# Mutation trials on a minibinder for an archaeal nucleotide-binding protein

The target was a nucleotide-binding protein from a Thermoprotei archaeon, or possibly one domain of it: MIKVLLDTNILALMLQERIDIFEELSNLLEERFLPLVLLENVEETLRKINLGRPSERGLFRRVLHIVGEKVIIVNSGIEEGLKTDDKIILYALNEGCYVATNDKALRRRLRRLGLPVIFYREAKKSFLIE

The starting design was a helical minibinder of 90 residues: PSEAIKPLVDFLRTYIEDAFQNGLTAKEVRNLVAVKIDQILTSKAMYEKLKKMAAAAGEVDEEAIEELRQEFNEILSAKVDEIIEEIDAQ

Backbone model:
Amino acid sequence: MIKVLLDTNILALMLQERIDIFEELSNLLEERFLPLVLLENVEETLRKINLGRPSERGLFRRVLHIVGEKVIIVNSGIEEGLKTDDKIILYALNEGCYVATNDKALRRRLRRLGLPVIFYREAKKSFLIE
Amino acid sequence: PSEAIKPLVDFLRTYIEDAFQNGLTAKEVRNLVAVKIDQILTSKAMYEKLKKMAAAAGEVDEEAIEELRQEFNEILSAKVDEIIEEIDAQ
């Protein structure tokens, strides 16, 4: 079963675009997959809600509800003191994950390591694996 | 025992309160906290603490440490369930 590690920012983007990311991933992968999110990403999202503007709070609350309904939160087991992007990369290497993210820096790092990256191409309104 | 557990319960109560204040449902909080407990109990810091406790009891092997970890997990899970039910009822 394919593991897809989700960046919570891509969930936020998909809500803004009114896209069902789970249906899109199902069509793209043509296989069953396990959607995952790091505990660290969830905790960062909670902090964004606490510190964010009202419109951002609503968006990120909706992200957390989608996580609770459709995504598995995982304990990374990765050393404290590392940044979240570093934990995403290490977890994906250890567990053999696709990573879904639109962050250009993270995408570039994942590609250098030979990890499959799923990203949303806004110009074509579609997802790609690279 | 209870002296080692109390700081963890206090931390988890604050963690749970914060999650509810950010709009999570009780079900979402339960799921989140279960993962947080796993993170705490499998941390290097917790391993060293459990190892000291096992040594104080005269049993220093991995089985004894794992038995202590499972005991902490059971106690923390029960306390968290109580806390979540308490706050959710408000």

The site spanned target helices, a strand and a loop, mixing hydrophobic residues (L39, L46, I49, L64, I73) with polar ones (E43, N50, R61, H65, N75). The binder met it mainly with its first two helices. All structures and outcomes here were computed, and none was measured at the bench.

Each trial modified the running best, and mutations were dropped unless noted as carried forward. Below, residues belong to the binder unless marked as the target's.

Trial 1. When E28->M/M46->G was introduced into the starting design, predicted binding was essentially unchanged. In helix 2, methionine gave up the glutamate's hydrogen bond to target H65 but lay against target H65 and G68, possibly an even trade. Position 46, in helix 3, made no lasting contact.

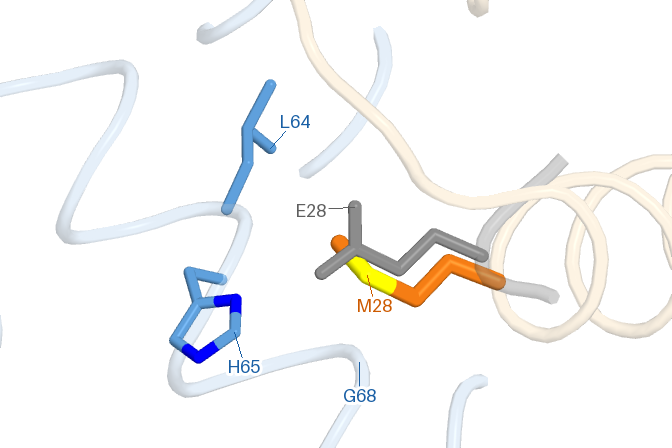
E28->M beside target L64, H65 and G68, with the old side chain gray, the new one orange and target residues blue. Throughout, dashed lines are the polar contacts of just the one model drawn; a bond that most other predictions lack is treated as absent in the text.

Trial 2. As I read the prediction, Y15->F/N31->Q was a large loss for binding. Lacking the hydroxyl, F15 in helix 1 still rested on target E43 but could not hydrogen-bond to it, and N22 lost its bond to target N50. A new bond from Q31 to the backbone of target G68 apparently did not compensate.

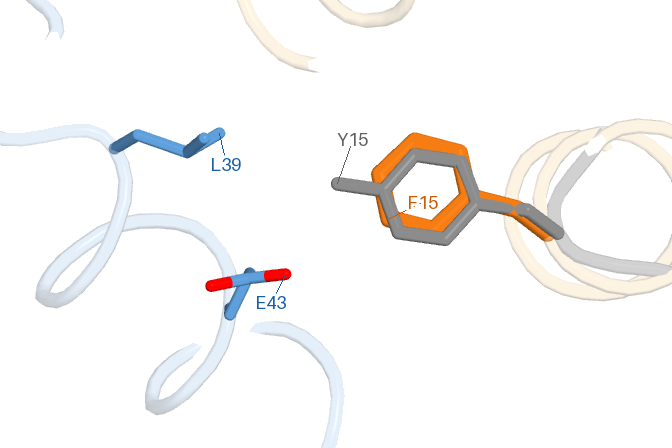
Y15->F beside target L39 and E43.

Trial 3. With E17->K/Q21->R/N22->A, the modelled association seemed to improve, and all three were carried forward. At the end of helix 1, A22 kept contact with target I49 and R61 and replaced a side-chain hydrogen bond to target N50 with a backbone one. R21 settled against target N50, D18 gained a backbone bond to it, and position 17 stayed clear. The smaller alanine may have let the helix approach more closely.

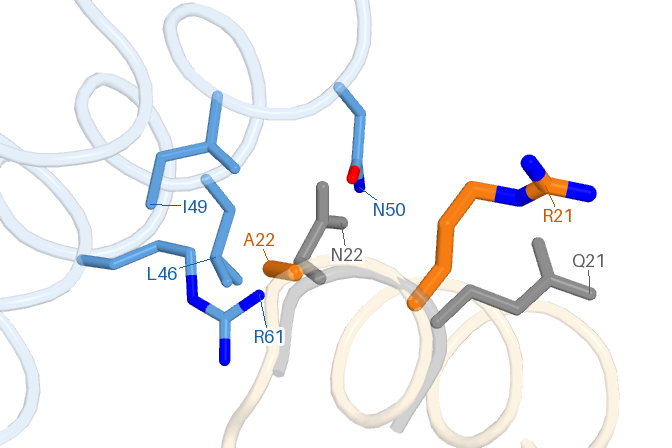
N22->A/Q21->R with target L46, I49, N50 and R61.

Trial 4. After A22->R/L24->R, the binder was predicted to hold on far more loosely than the running best. It could not be placed reliably, so its new contacts were unknown. A22 had rested on target I49 and loop residue L24 on target L64, hydrophobic spots that probably suit long, charged side chains poorly.

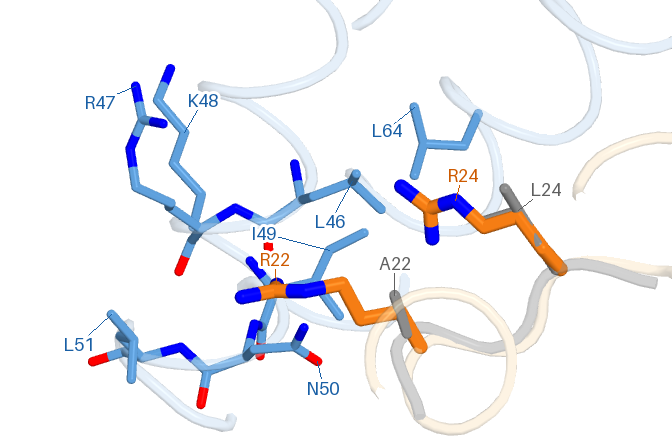
A22->R/L24->R laid onto the earlier design's pose, near target L46, I49, N50 and L64.

Trial 5. When Y15->A/A22->L was introduced, computed binding was greatly weakened, and no dependable binding arrangement emerged. Alanine removed the ring and hydroxyl that had engaged target E43, while leucine may have crowded target I49 and N50. Either could have been responsible.

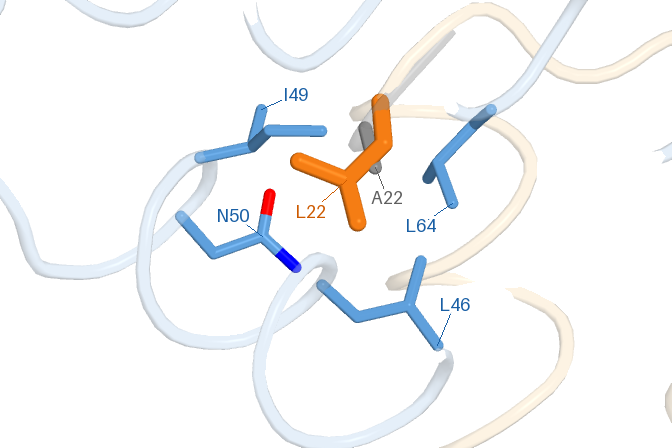
A22->L laid onto the earlier design's pose, near target L46, I49, N50 and L64.

Trial 6. I took E28->Q/L32->S as a large loss for predicted binding. The binder's placement became uncertain. E28 had hydrogen-bonded to target H65, and L32 had grazed target L39, V42, L46 and I73. Serine may have left that hydrophobic patch poorly covered.

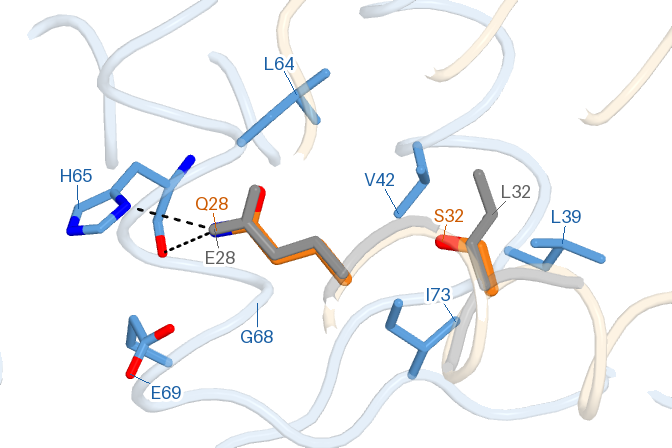
E28->Q/L32->S with target L39, V42, H65 and I73.

Trial 7. With L24->V/D38->R, the modelled association seemed to deteriorate. The shorter valine only skimmed target L64, where leucine had been seated. Arginine lost the aspartate's hydrogen bond to target N75, and V35 and T42 lost their contacts with that residue too, so two separate patches were loosened.

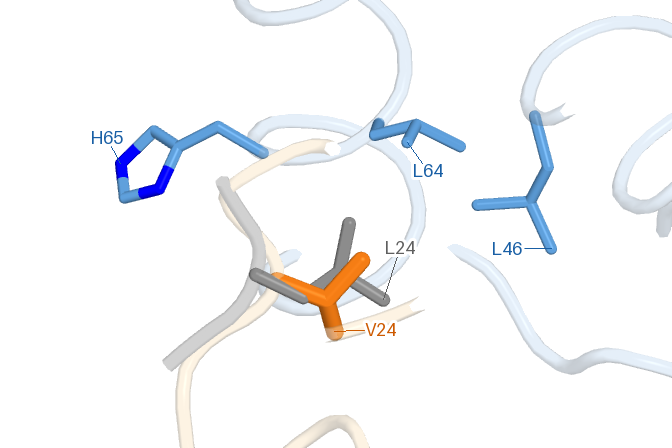
L24->V beside target L46, L64 and H65.

Trial 8. After D38->S/K44->T, the binder was expected to hold on about as tightly as the running best. Serine preserved the hydrogen bond to target N75, suggesting that a short polar side chain sufficed without a charge. T44 added a hydrogen bond to target E79, with no evident net benefit.

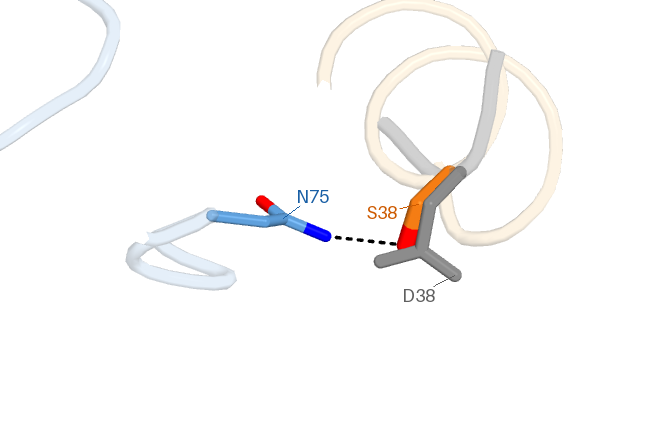
D38->S beside target N75.

Trial 9. When D18->E/L24->T/K36->R was introduced, predicted binding was weakened. E18 added a hydrogen bond to target N50, and R36 kept the salt bridge to target E43 while reaching target L39. Threonine, like valine earlier, hardly reached target L64, making position 24 the likeliest cause, though it was not tested alone.

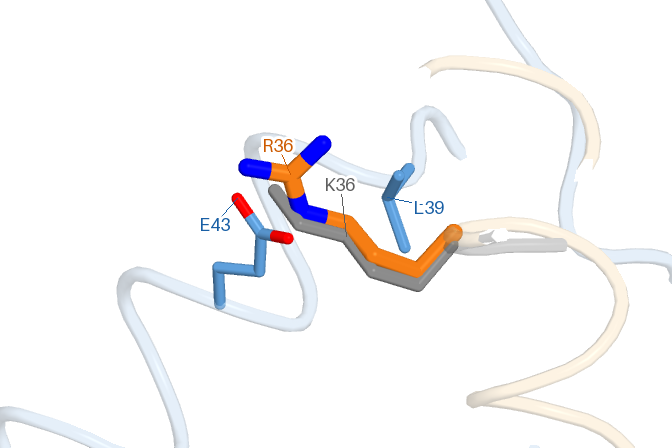
K36->R beside target L39 and E43.

Trial 10. By my reading, P1->S/E28->M was a gain for computed binding, and both were carried forward. M28 exchanged the hydrogen bond to target H65 for nonpolar contact with target L64, H65 and G68. V35 now met target V74, and K44 met target E79, while position 1 stayed off the interface. Methionine had not engaged target L64 in trial 1, which may explain the different outcome, but the background and accompanying mutation also differed.

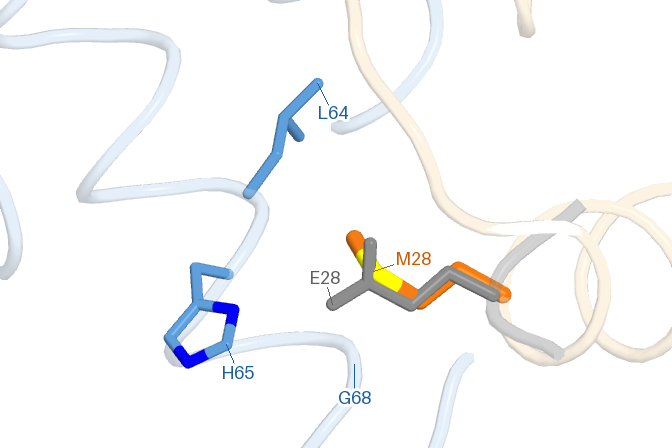
E28->M with target L64, H65 and G68.

Trial 11. With E48->R/K49->E, the modelled association seemed to hold. Neither helix 3 position made lasting contact before or after its charge was reversed. V35 slipped off target V74 at no apparent cost.

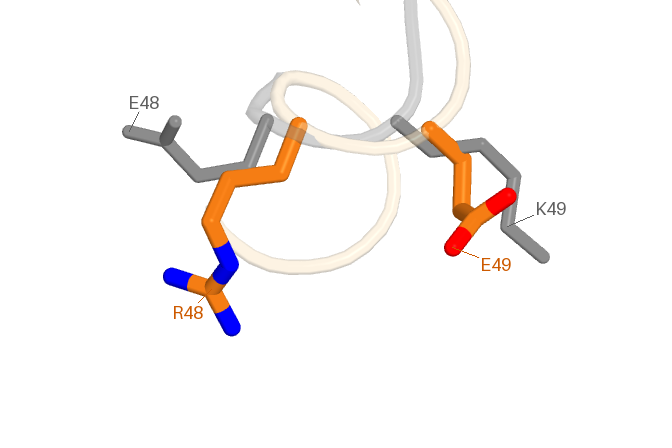
E48->R/K49->E, with no target residue near enough to draw.

Trial 12. After Y15->N/S43->K/K44->N, the predicted hold on the target was far looser than that of the running best. K43 formed a salt bridge with target E80, and N44 added a hydrogen bond to target E79. However, N15 scarcely reached target E43, and losing the tyrosine plausibly outweighed both additions.

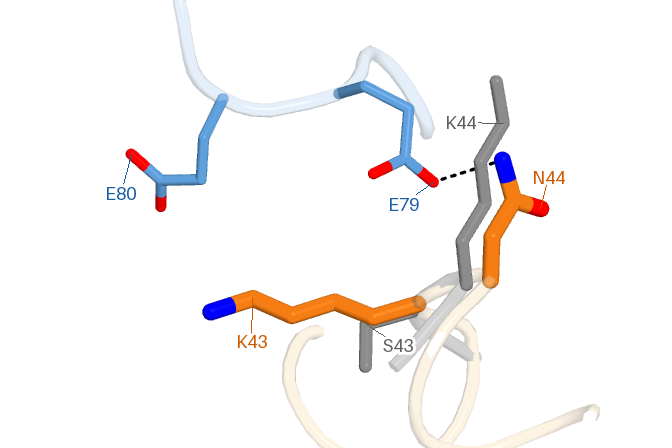
K44->N/S43->K beside target E79 and E80.

Trial 13. When D10->P/K27->R was introduced, computed binding stayed about the same. Position 10 remained away from the target. R27 gained a salt bridge to target E69, while K44 stopped leaning on target E79. Peripheral salt bridges often add little because water competes for both charges.

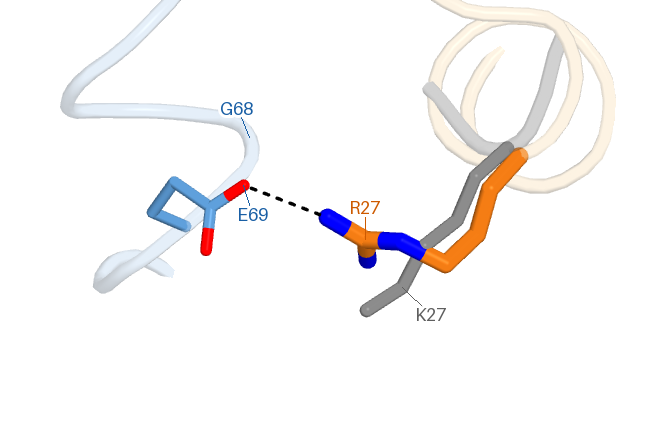
K27->R beside target G68 and E69.

Trial 14. I saw R21->Q/A22->H as a large loss for predicted binding. Histidine contacted target L46, I49 and N50, but Q21 lost the arginine's contact with target N50 and its backbone bond to target R61. D18 lost its backbone bond to target N50, and Y15 its packing against target E43. Bulk at position 22 may have displaced helix 1.

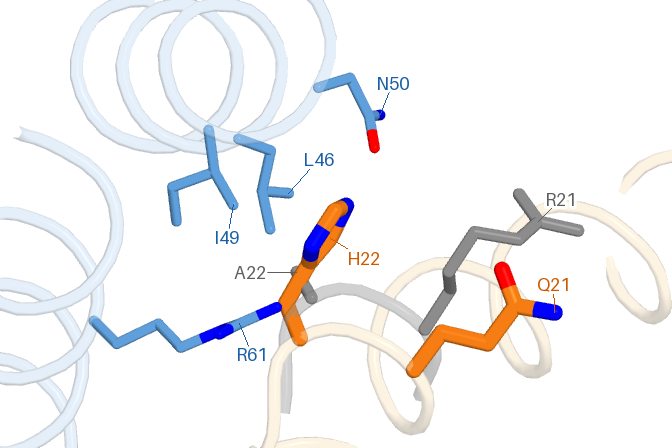
A22->H/R21->Q with target L46, I49, N50 and R61.

Trial 15. With D18->E/Q39->P/S43->L, the modelled association seemed to deteriorate sharply. E18 again added a bond to target N50, but P39 lost contact with target L39, and L43 made no lasting contact. Both D38 and T42 lost their hydrogen bonds to target N75, consistent with proline distorting helix 2.

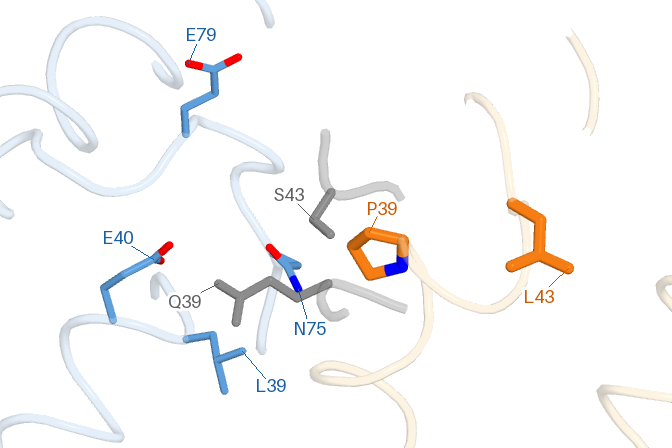
Q39->P/S43->L with target L39, E40, N75 and E79.

Trial 16. After V35->K/D38->Q/T42->N, the binder was expected to hold on more loosely than the running best. Valine had nestled among target L39, I73, V74 and N75. Lysine made backbone hydrogen bonds there but packed only against target I73. Q38 and N42 both lost the bonds to target N75, so packing and polar fit probably suffered together.

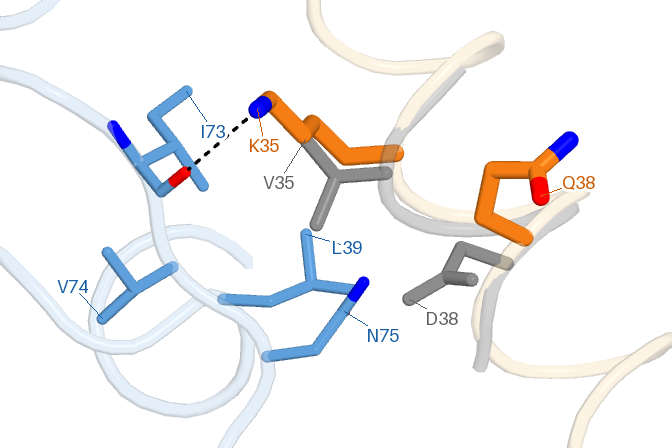
V35->K/D38->Q with target L39, I73, V74 and N75.

Trial 17. When K6->R/S43->V was introduced, predicted binding was weakened. Position 6 stayed off the interface, valine lost the serine's faint touch on target E79, and K44 no longer lay against that residue. These small changes did not clearly explain the result.

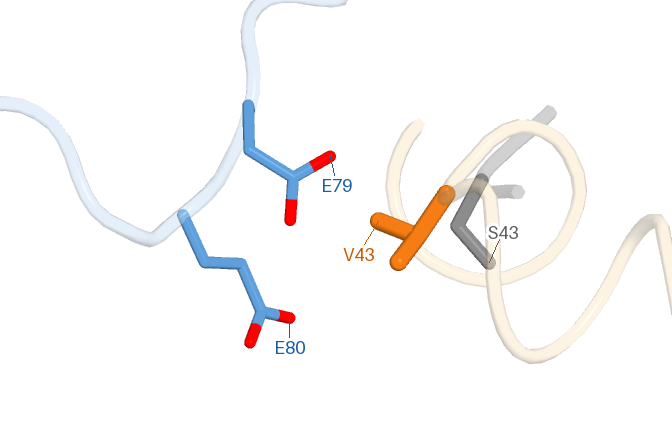
S43->V beside target E79 and E80.

The overall best was the design from trial 10, carrying P1->S/E17->K/Q21->R/N22->A/E28->M. It was predicted to bind far better than the start, with a confidently modelled interface.

Final sequence: SSEAIKPLVDFLRTYIKDAFRAGLTAKMVRNLVAVKIDQILTSKAMYEKLKKMAAAAGEVDEEAIEELRQEFNEILSAKVDEIIEEIDAQ

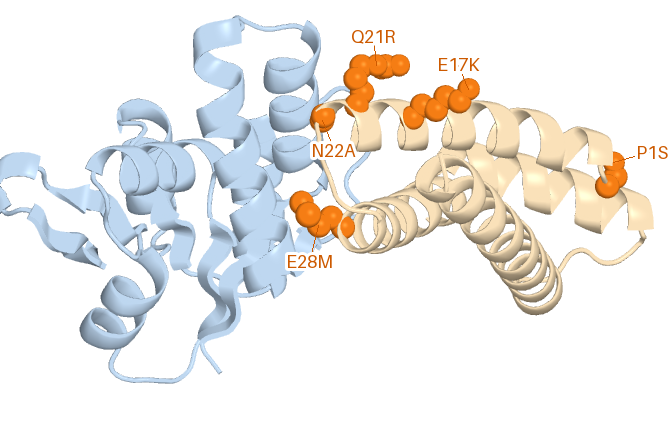
The final complex, with the target pale blue, the binder pale orange and side chains that differ from the start as orange spheres.

On helix 1, the predictions favored tyrosine at 15, with the reach and hydroxyl to engage target E43, and a small alanine at 22 alongside R21, with backbone hydrogen bonds to target N50 and R61. They favored hydrophobic side chains next: L24 against target L46 and L64, M28 across target L64, H65 and G68, and V35 against target L39 and the strand. Polar residues completed the interface, with K36 paired with target E43, D38 (or serine), Q39 and T42 around target N75, and K44 beside target E79.

The predictions disfavored designs that replaced Y15, put a bulky residue at 22, shortened or charged L24, made L32 or V35 polar, placed proline in helix 2, lengthened residue 38 or replaced S43. Because mutations always came in groups, these assignments remained inferences, firmest where they recurred with a clear change in contacts, as at 15, 22 and 24. Extra hydrogen bonds or salt bridges at the rim brought no net predicted gain in the trials that added them.